Side-chain replacements in a minibinder against a LicD/FKTN/FKRP nucleotidyltransferase domain-containing protein

The target was a LicD/FKTN/FKRP nucleotidyltransferase domain-containing protein from Bacillota.

Target sequence: MNELQKVEFDLLCEAVRIFSDLNLTYYLVCGSALGAIKYGGFIPWDDDMDIALPRDDYEIFIKEAGCRLPDGLFLQNHHTEASFPQIFSKLRNSRTTYIEKSISALPINHGVYIDIFPLDEYPADRGAQRRLEFEKQRLFLKLSVVYCSKKTGRAALYQHLNRLFHYDRHVHENVERLERVLTCSNGQRSDILCNHGNWQGSLEYAPREQYGDGAWADFEGLRVRVPEKYDDYLTQKYGDWRADLPPEEQVGHHYAEIIDLCRPYTDYMEELPGGGIHIKSQ

Starting binder: MLSIYEIVEAVLLLLFEIIFDLEKKVEKMGKRERKKQEKKLEKLYNFMEELLEEIEESFKEFQKNN

In silico complex, binder last:
């Protein structure tokens, strides 16, 4: 493990301890599931750690985690930080710095993190599906205005919409509305679960049985759960996942503007007049 | 009764939906046709930016006068 992966692994260990103490169902997902099955840990060039829980288990976790986390660890979601524009959680190490350009202007925790996603039921009724996707698209668009993105194409249009309608002033409200939209069909015991927080489109809609009771795997010496039918899950996500990537494709794709594993993110931020927080000028 | 702002918002969001659908269709086209249609999409984005700028100026003038 590289030094960044070691920090993420410590976060994973704390999350898994809490999941175990609370008897929660969870799964490593996406590249983390692939890493567990294919590499016994992190994919060597990958800096991501992704975990998903069924909605009911996720709600227990976010309610109970705060009092169980050691000092310096922070569970970030729209309940704990009103400016956080996502319907999922990040478990942050506040004593480190990992500032991503796209969100660098937000007054939030910018520590090294792992992602913790809820899984929601996708309705079987096509009318309900269309209504969900319509409202989901509109609310994600409104939330997208807070990202520091290119000033061309679709990103430029988002900036104009924000100047007209001030969506950046309604982040918390719109995240709550989005969560209500995404959870309104839960309890139906639908055949399909979706991780709406992870942006990969149709790849995030999966048969419930792929997750199931889970399968146990080793991740850097830690016992973890992955989707029960991990071959089907990984095949849906990645195709022929057993094949090695060409050497030129074995690279990380995440860009942090500032990484400092020895200093808290607050050392890189300054408070503006009016109470905003921004990255200090370098 | 919807305000002028709510009506304009609804229309703009519908236009974005149409643009997103066009992007999906263009992405599925063959190389020659896709390249041609991508240039048209770029012109559409530029037009939308200009339109949004004019709407912004119009809203500023409306607010000053009311």
């Amino acid at each position: 493990m590289n030094e960044l992966q070691k920090v993420e692994f410590d976060l994973l260990c704390e999350a898994v301890r809490i999941f175990s103490d609370l008897n929660l169902t969870y799964y490593l997902v996406c590249g983390s599931a692939l890493g567990a099955i294919k590499y016994g840990g992190f994919i060597p060039w990958d800096d991501d750690m992704d975990i998903a829980l069924p909605r009911d288990d996720y709600e227990i976790f976010i309610k109970e985690a705060g009092c169980r986390l050691p000092d310096g660890l922070f569970l970030q979601n729209h309940h704990t930080e009103a400016s956080f524009p996502q319907i999922f959680s990040k478990l942050r190490n506040s004593r480190t710095t990992y500032i991503e350009k796209s969100i660098s202007a937000l007054p939030i925790n910018h520590g090294v993190y792992i992602d913790i996603f809820p899984l929601d039921e996708y309705p079987a009724d096509r009318g309900a599906q269309r209504r969900l996707e319509f409202e989901k698209q509109r609310l994600f668009l409104k939330l997208s205005v807070v990202y520091c993105s290119k000033k061309t194409g679709r990103a430029a249009l988002y900036q104009h919409l924000n100047r007209l309608f001030h969506y950046d002033r309604h982040v918390h409200e719109n995240v709550e509305r989005l969560e209500r939209v995404l959870t309104c069909s839960n309890g139906q015991r639908s055949d399909i679960l979706c991780n709406h927080g992870n942006w990969q489109g149709s790849l995030e809609y999966a048969p419930r049985e792929q997750y199931g009771d889970g399968a146990w795997a080793d991740f850097e010496g830690l016992r973890v759960r992955v989707p029960e039918k991990y071959d089907d899950y990984l095949t849906q996500k990645y195709g022929d996942w057993r094949a090695d990537l060409p050497p030129e494709e074995q690279v990380g794709h995440h860009y942090a503007e500032i990484i400092d594993l020895c200093r808290p993110y607050t050392d890189y931020m300054e408070e503006l007049p009016g109470g905003g927080i921004h990255i200090k000028s370098q | 009764m919807l305000s002028i702002y709510e009506i304009v918002e609804a229309v703009l969001l519908l236009l974005f939906e149409i643009i997103f659908d066009l992007e999906k269709k263009v992405e599925k086209m063959g190389k020659r046709e896709r390249k041609k249609q991508e240039k048209k999409l770029e012109k559409l984005y530029n037009f939308m930016e200009e339109l949004l700028e004019e709407i912004e100026e119009s809203f500023k003038e409306f607010q000053k006068n009311n």

All structures and binding effects described here were computed, not measured.

The first mutant, K24R/I55T/E56A, was expected to be a much weaker binder than the start, and it could not be placed reliably on the target. Binder K24 had made no steady contact, but on the second helix I55 had rested against target L164, and E56 had touched that leucine while bonding to target H160 and R163. Weakening this patch may have done the damage.

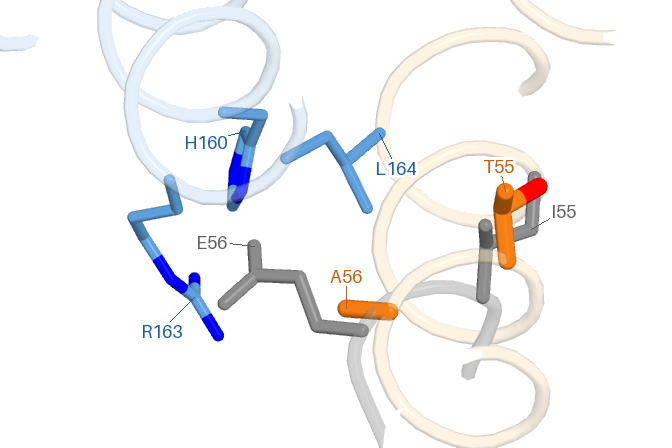
E56A and I55T near target H160, R163 and L164, with old side chains gray, new ones orange and target residues blue. Each close-up shows one of several predicted models, with close polar atoms joined by dashes; the description keeps to bonds found in a majority of the models.

With L12I/L14D/K25R, predicted affinity rose, and this became the working design. On the binder's first helix, L14 had been idle, whereas D14 formed a salt bridge with target R138, as did binder E17. I12 kept the contact with target F165 but lost L161, and R25 stayed clear of the target. Acids around the positively charged R138 were the likeliest source of the gain.

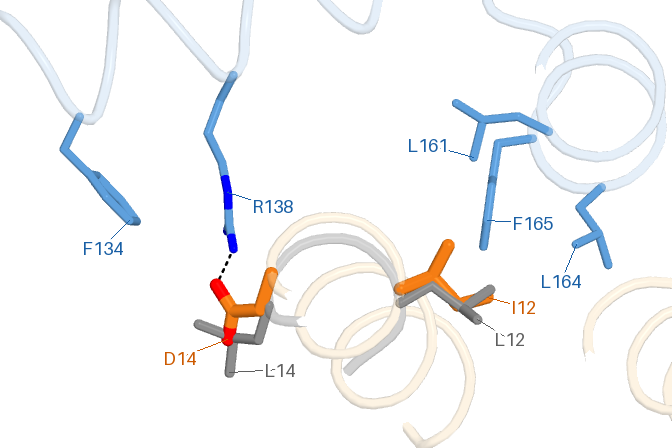
L12I and L14D with target F134, R138, L161, L164 and F165.

E9L/L13E/E49T made the modelled interface deteriorate sharply, leaving no trustworthy bound arrangement. Binder E9 had paired with target K142, leaned on F165 and Y167, and hydrogen-bonded to Y167. Leucine could supply none of that polar bonding. Binder L13, which had lain against target R138 and L141, became charged, and E49, beside target H160, was shortened. Any of these could have contributed.

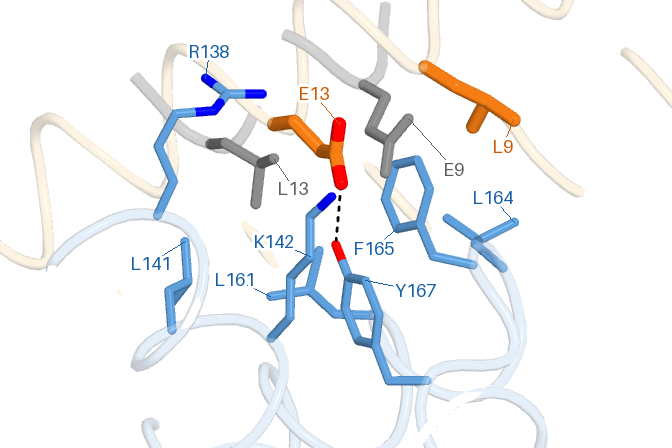
L13E and E9L with target R138, L141, K142, F165 and Y167.

The modelled interaction got stronger with A10E/K24D/K43R, which became the working design. Binder A10 had offered target R138 only a backbone hydrogen bond, while E10 made a salt bridge. D24 paired with target R154, which the lysine would have tended to repel, and R43 made no lasting contact. Matching the target's positive charges probably outweighed some lost packing, such as binder F16 on target Y158.

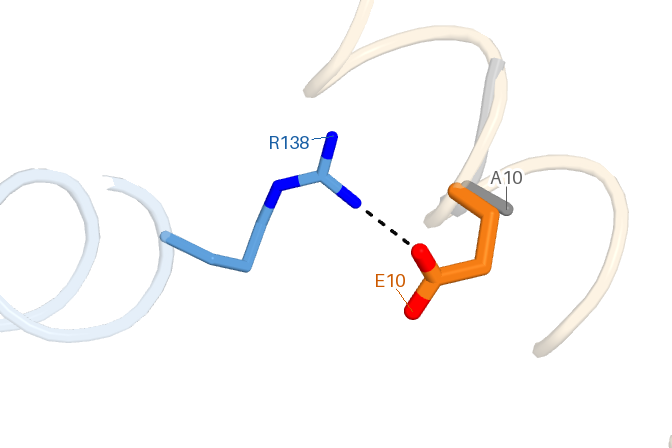
A10E beside target R138.

For E9A/L13F/E56D, predicted affinity fell steeply and no dependable complex emerged. Alanine removed the side chain with which binder E9 had reached target K142, F165 and Y167. Phenylalanine may have been too bulky for the space L13 filled among target R138, L141 and L161. D56 kept its charge but had less reach toward target H160 and R163. These effects could not be separated.

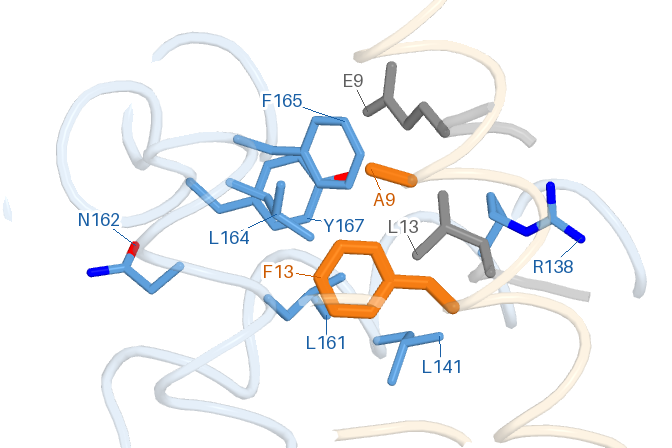
L13F and E9A, overlaid on the earlier design's pose, with target R138, L141, L161, F165 and Y167.

E9Q/D24L/E27W was predicted to be harmful. Binder Q9 preserved the packing on target F165 and Y167 and the hydrogen bond to Y167, but lost the salt bridge to K142. L24 and W27 gave up the pairings with target R154 and K151, respectively, and found no steady contact instead. Every replacement removed an acid facing a basic residue, which suggested that charge mattered along this helix.

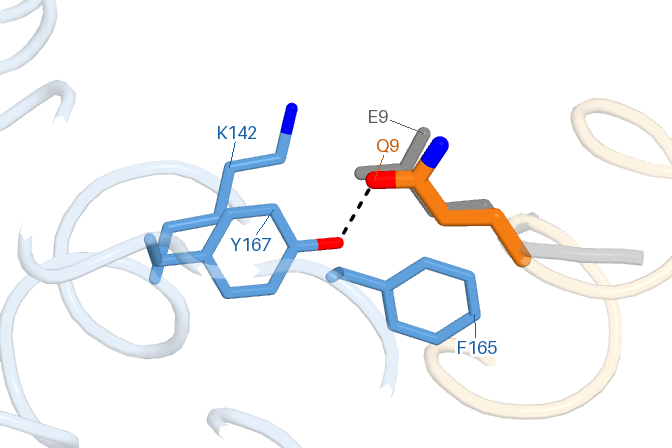
E9Q with target K142, F165 and Y167.

E17L/E56A was expected to bind more weakly than the working design. Binder L17 traded the salt bridge with target R138 for packing along Q137, R138 and L141. A56 lost the bonds to target H160 and R163 and only grazed L164. Either change could have been responsible. The complex still formed in the model, so E56A alone probably did not explain the first mutant's collapse.

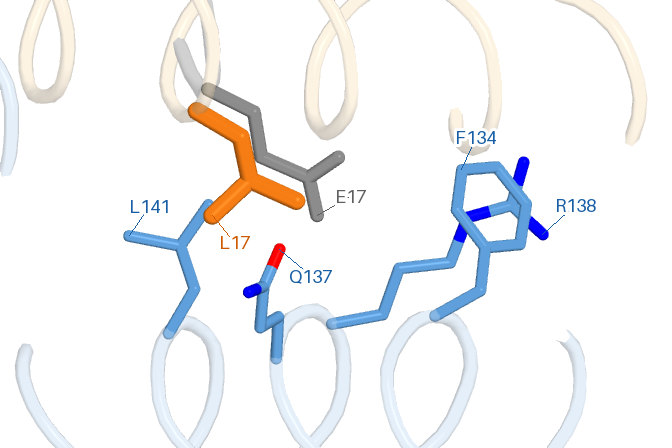
E17L with target F134, Q137, R138 and L141.

The modelled interface improved with I12L/L52M, and both replacements were carried forward. Binder position 12 returned to its original leucine and still touched target F165, while M52 lay against target H160 as L52 had. Elsewhere, binder F20 gained a backbone hydrogen bond with target R154. The contacts hardly explained the gain, though a flexible methionine may have let the helices settle better.

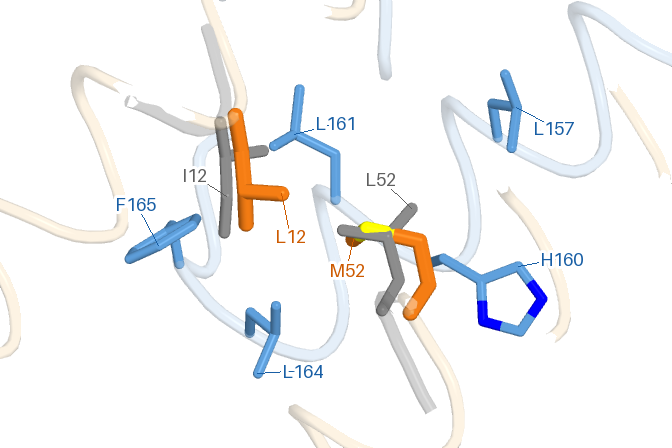
L52M and I12L with target L157, H160, L161, L164 and F165.

E17L/Y45F was predicted to be harmless but no real help, so the working design stayed. Binder L17 again lost the salt bridge to target R138 while packing on Q137, R138 and L141. F45, lacking the tyrosine hydroxyl, held on to target G153 and L157 but left R154. Unless Y45F masked a cost, the charge at 17 was dispensable, pointing to E56A as the main liability in E17L/E56A.

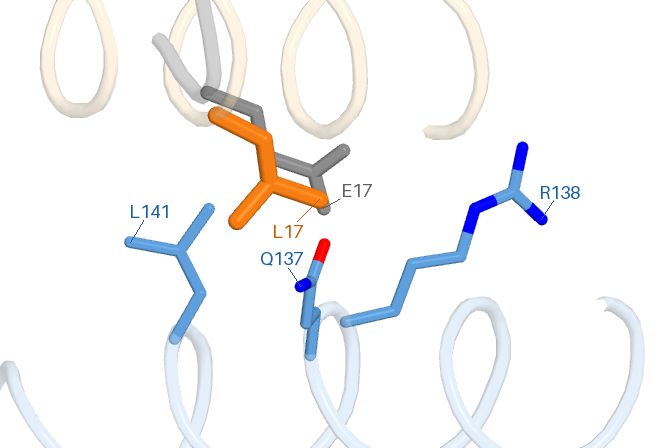
E17L with target Q137, R138 and L141.

Predicted affinity dropped drastically for F16Y/F20Y/E56D, whose position on the target became uncertain. Binder F16 had contacted target L157 and L161, and F20 had nestled among target L141, R154, L157 and Y158. Hydroxyls added to these rings may have lacked room or hydrogen-bond partners in such a greasy patch. The shortened acid at binder position 56, facing target H160 and R163, was also a suspect.

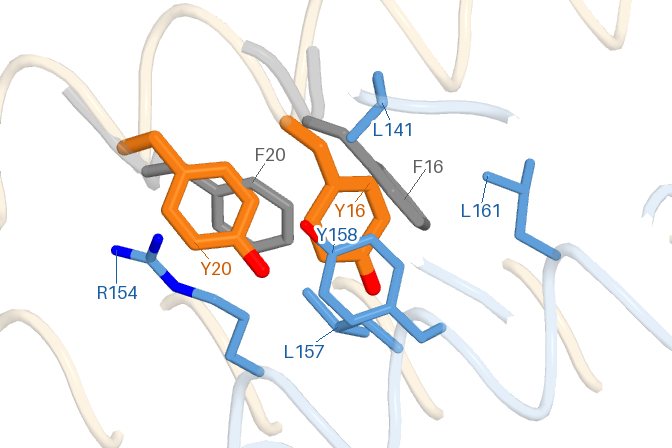
F20Y and F16Y, overlaid on the earlier design's pose, with target L141, R154, L157, Y158 and L161.

With E10D/L13E/E49V, the modelled interaction became far weaker. Binder E13 made salt bridges with target R138 and K142, but abandoned the leucine's packing on L141 and L161. The shorter D10 no longer held R138, and neither did binder D14. V49 packed on target H160, which E49 had only brushed. Apparently, new charge pairs could not make up for the lost hydrophobic contact and neighbouring salt bridges.

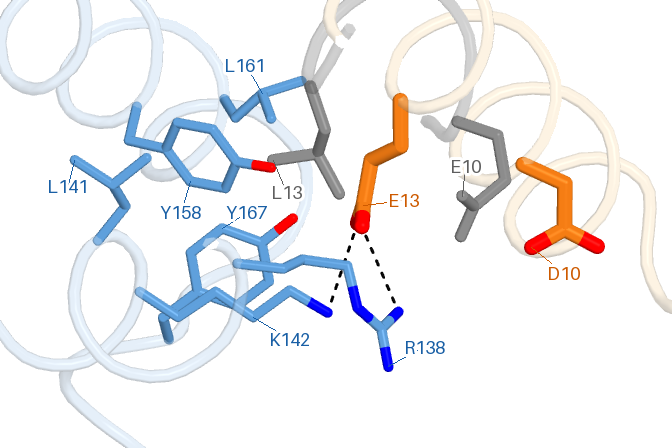
L13E and E10D with target R138, L141, K142, Y158, L161 and Y167.

E23N/Y45Q was predicted to be very harmful. Binder E23 had touched target K151 and paired with R154, whereas neutral N23 scarcely reached R154. Q45 only skimmed target G153, R154 and L157, where the aromatic ring had sat. Binder D24 and E27 also lost their salt bridges to target R154 and K151, suggesting that this whole end of the interface had loosened.

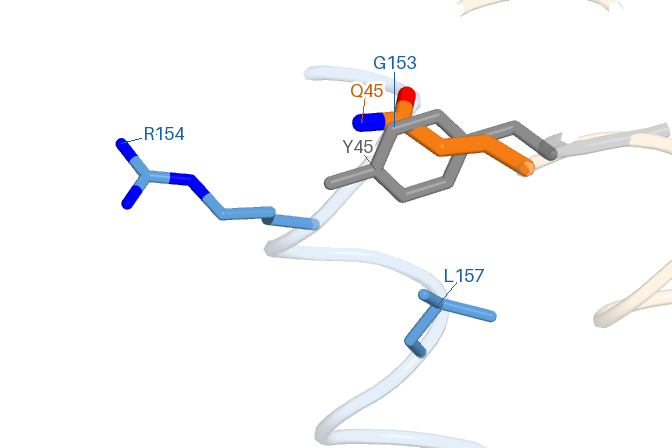
Y45Q with target G153, R154 and L157.

Predicted affinity rose with F16T/Y45F, the next working design. The smaller binder T16 kept target L161 and exchanged L157 for L141, while F45 again rested on target G153 and L157. Binder L13 gained contact with target Y167, E49 with A156, and M52 with L161. Removing a bulky ring may have let the helices seat more closely. Y45F had brought no net gain alongside E17L, which hinted at F16T without isolating it.

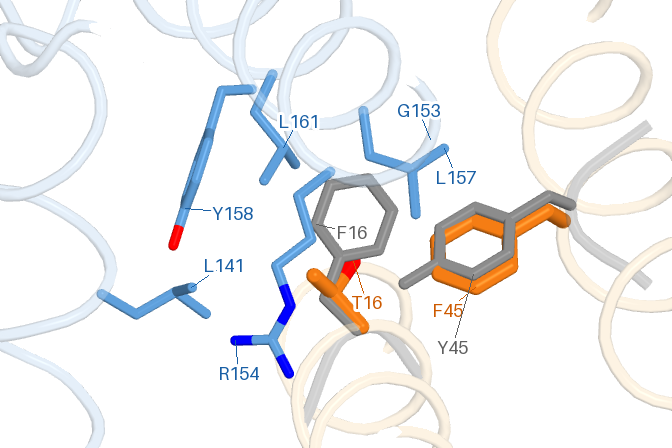
F16T and Y45F with target L141, G153, R154, L157, Y158 and L161.

L13K/F20Y was expected to be a far weaker binder, and no convincing docked structure was found. Binder L13 had been surrounded by target R138, L141, L161 and Y167, so lysine would bring positive charge into a largely hydrophobic spot beside an arginine. Y20 again added a hydroxyl where F20 had met target L141, R154, L157 and Y158. Either could have disrupted the core.

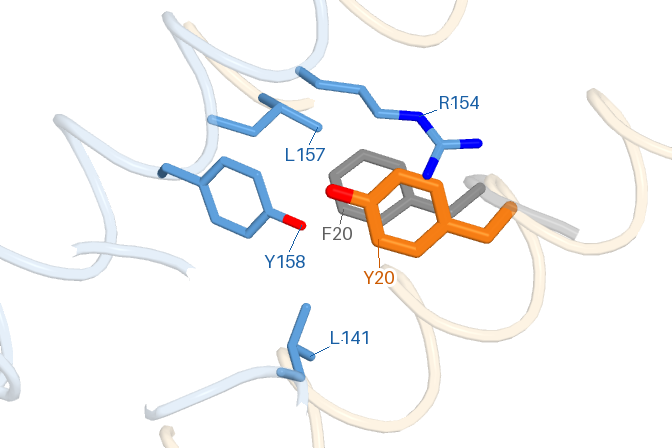
F20Y, overlaid on the earlier design's pose, with target L141, R154, L157 and Y158.

The best design overall was the one reached with F16T/Y45F, which carried A10E/L14D/F16T/K24D/K25R/K43R/Y45F/L52M relative to the start. It had a confidently modelled interface and was expected to be a much stronger binder than the starting sequence.

Final binder: MLSIYEIVEEVLLDLTEIIFDLEDRVEKMGKRERKKQEKKLERLFNFMEELMEEIEESFKEFQKNN

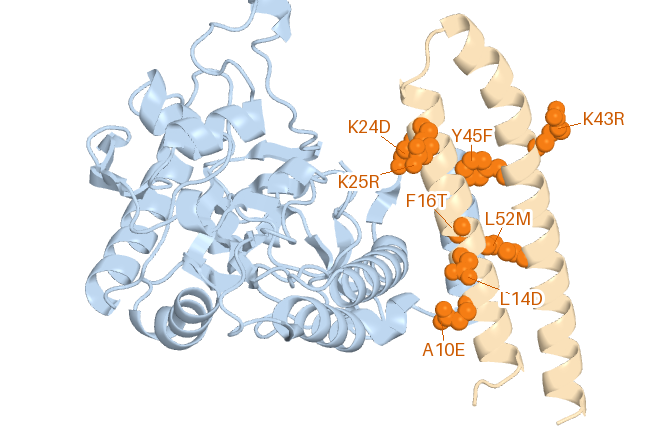
The whole final complex, with the target pale blue, the binder pale orange and side chains that differ from the start as orange spheres.

The predictions favored a hydrophobic core bordered by acids. Binder L13 and F20 covered the patch around target L141, L157 and L161, with room for a small threonine at 16. Position 45 suited an aromatic ring against target G153 and L157. Binder L12, M48, M52, I55 and F59 extended the packing across target L157, H160, L161, L164 and F165. At the edges, the models favored binder E9 for target K142 and Y167, E10 and D14 for R138, E23, D24 and E27 for K151 and R154, and E56 for R163. Binder position 17 appeared to tolerate leucine.

The predictions argued against charge or an aromatic ring at binder position 13, tyrosine at 20, glutamine at 45, and neutralizing or shortening the edge acids, particularly E9, E23 and E56. Since these replacements always came in combination, the overall pattern was better supported than the verdict on any single residue.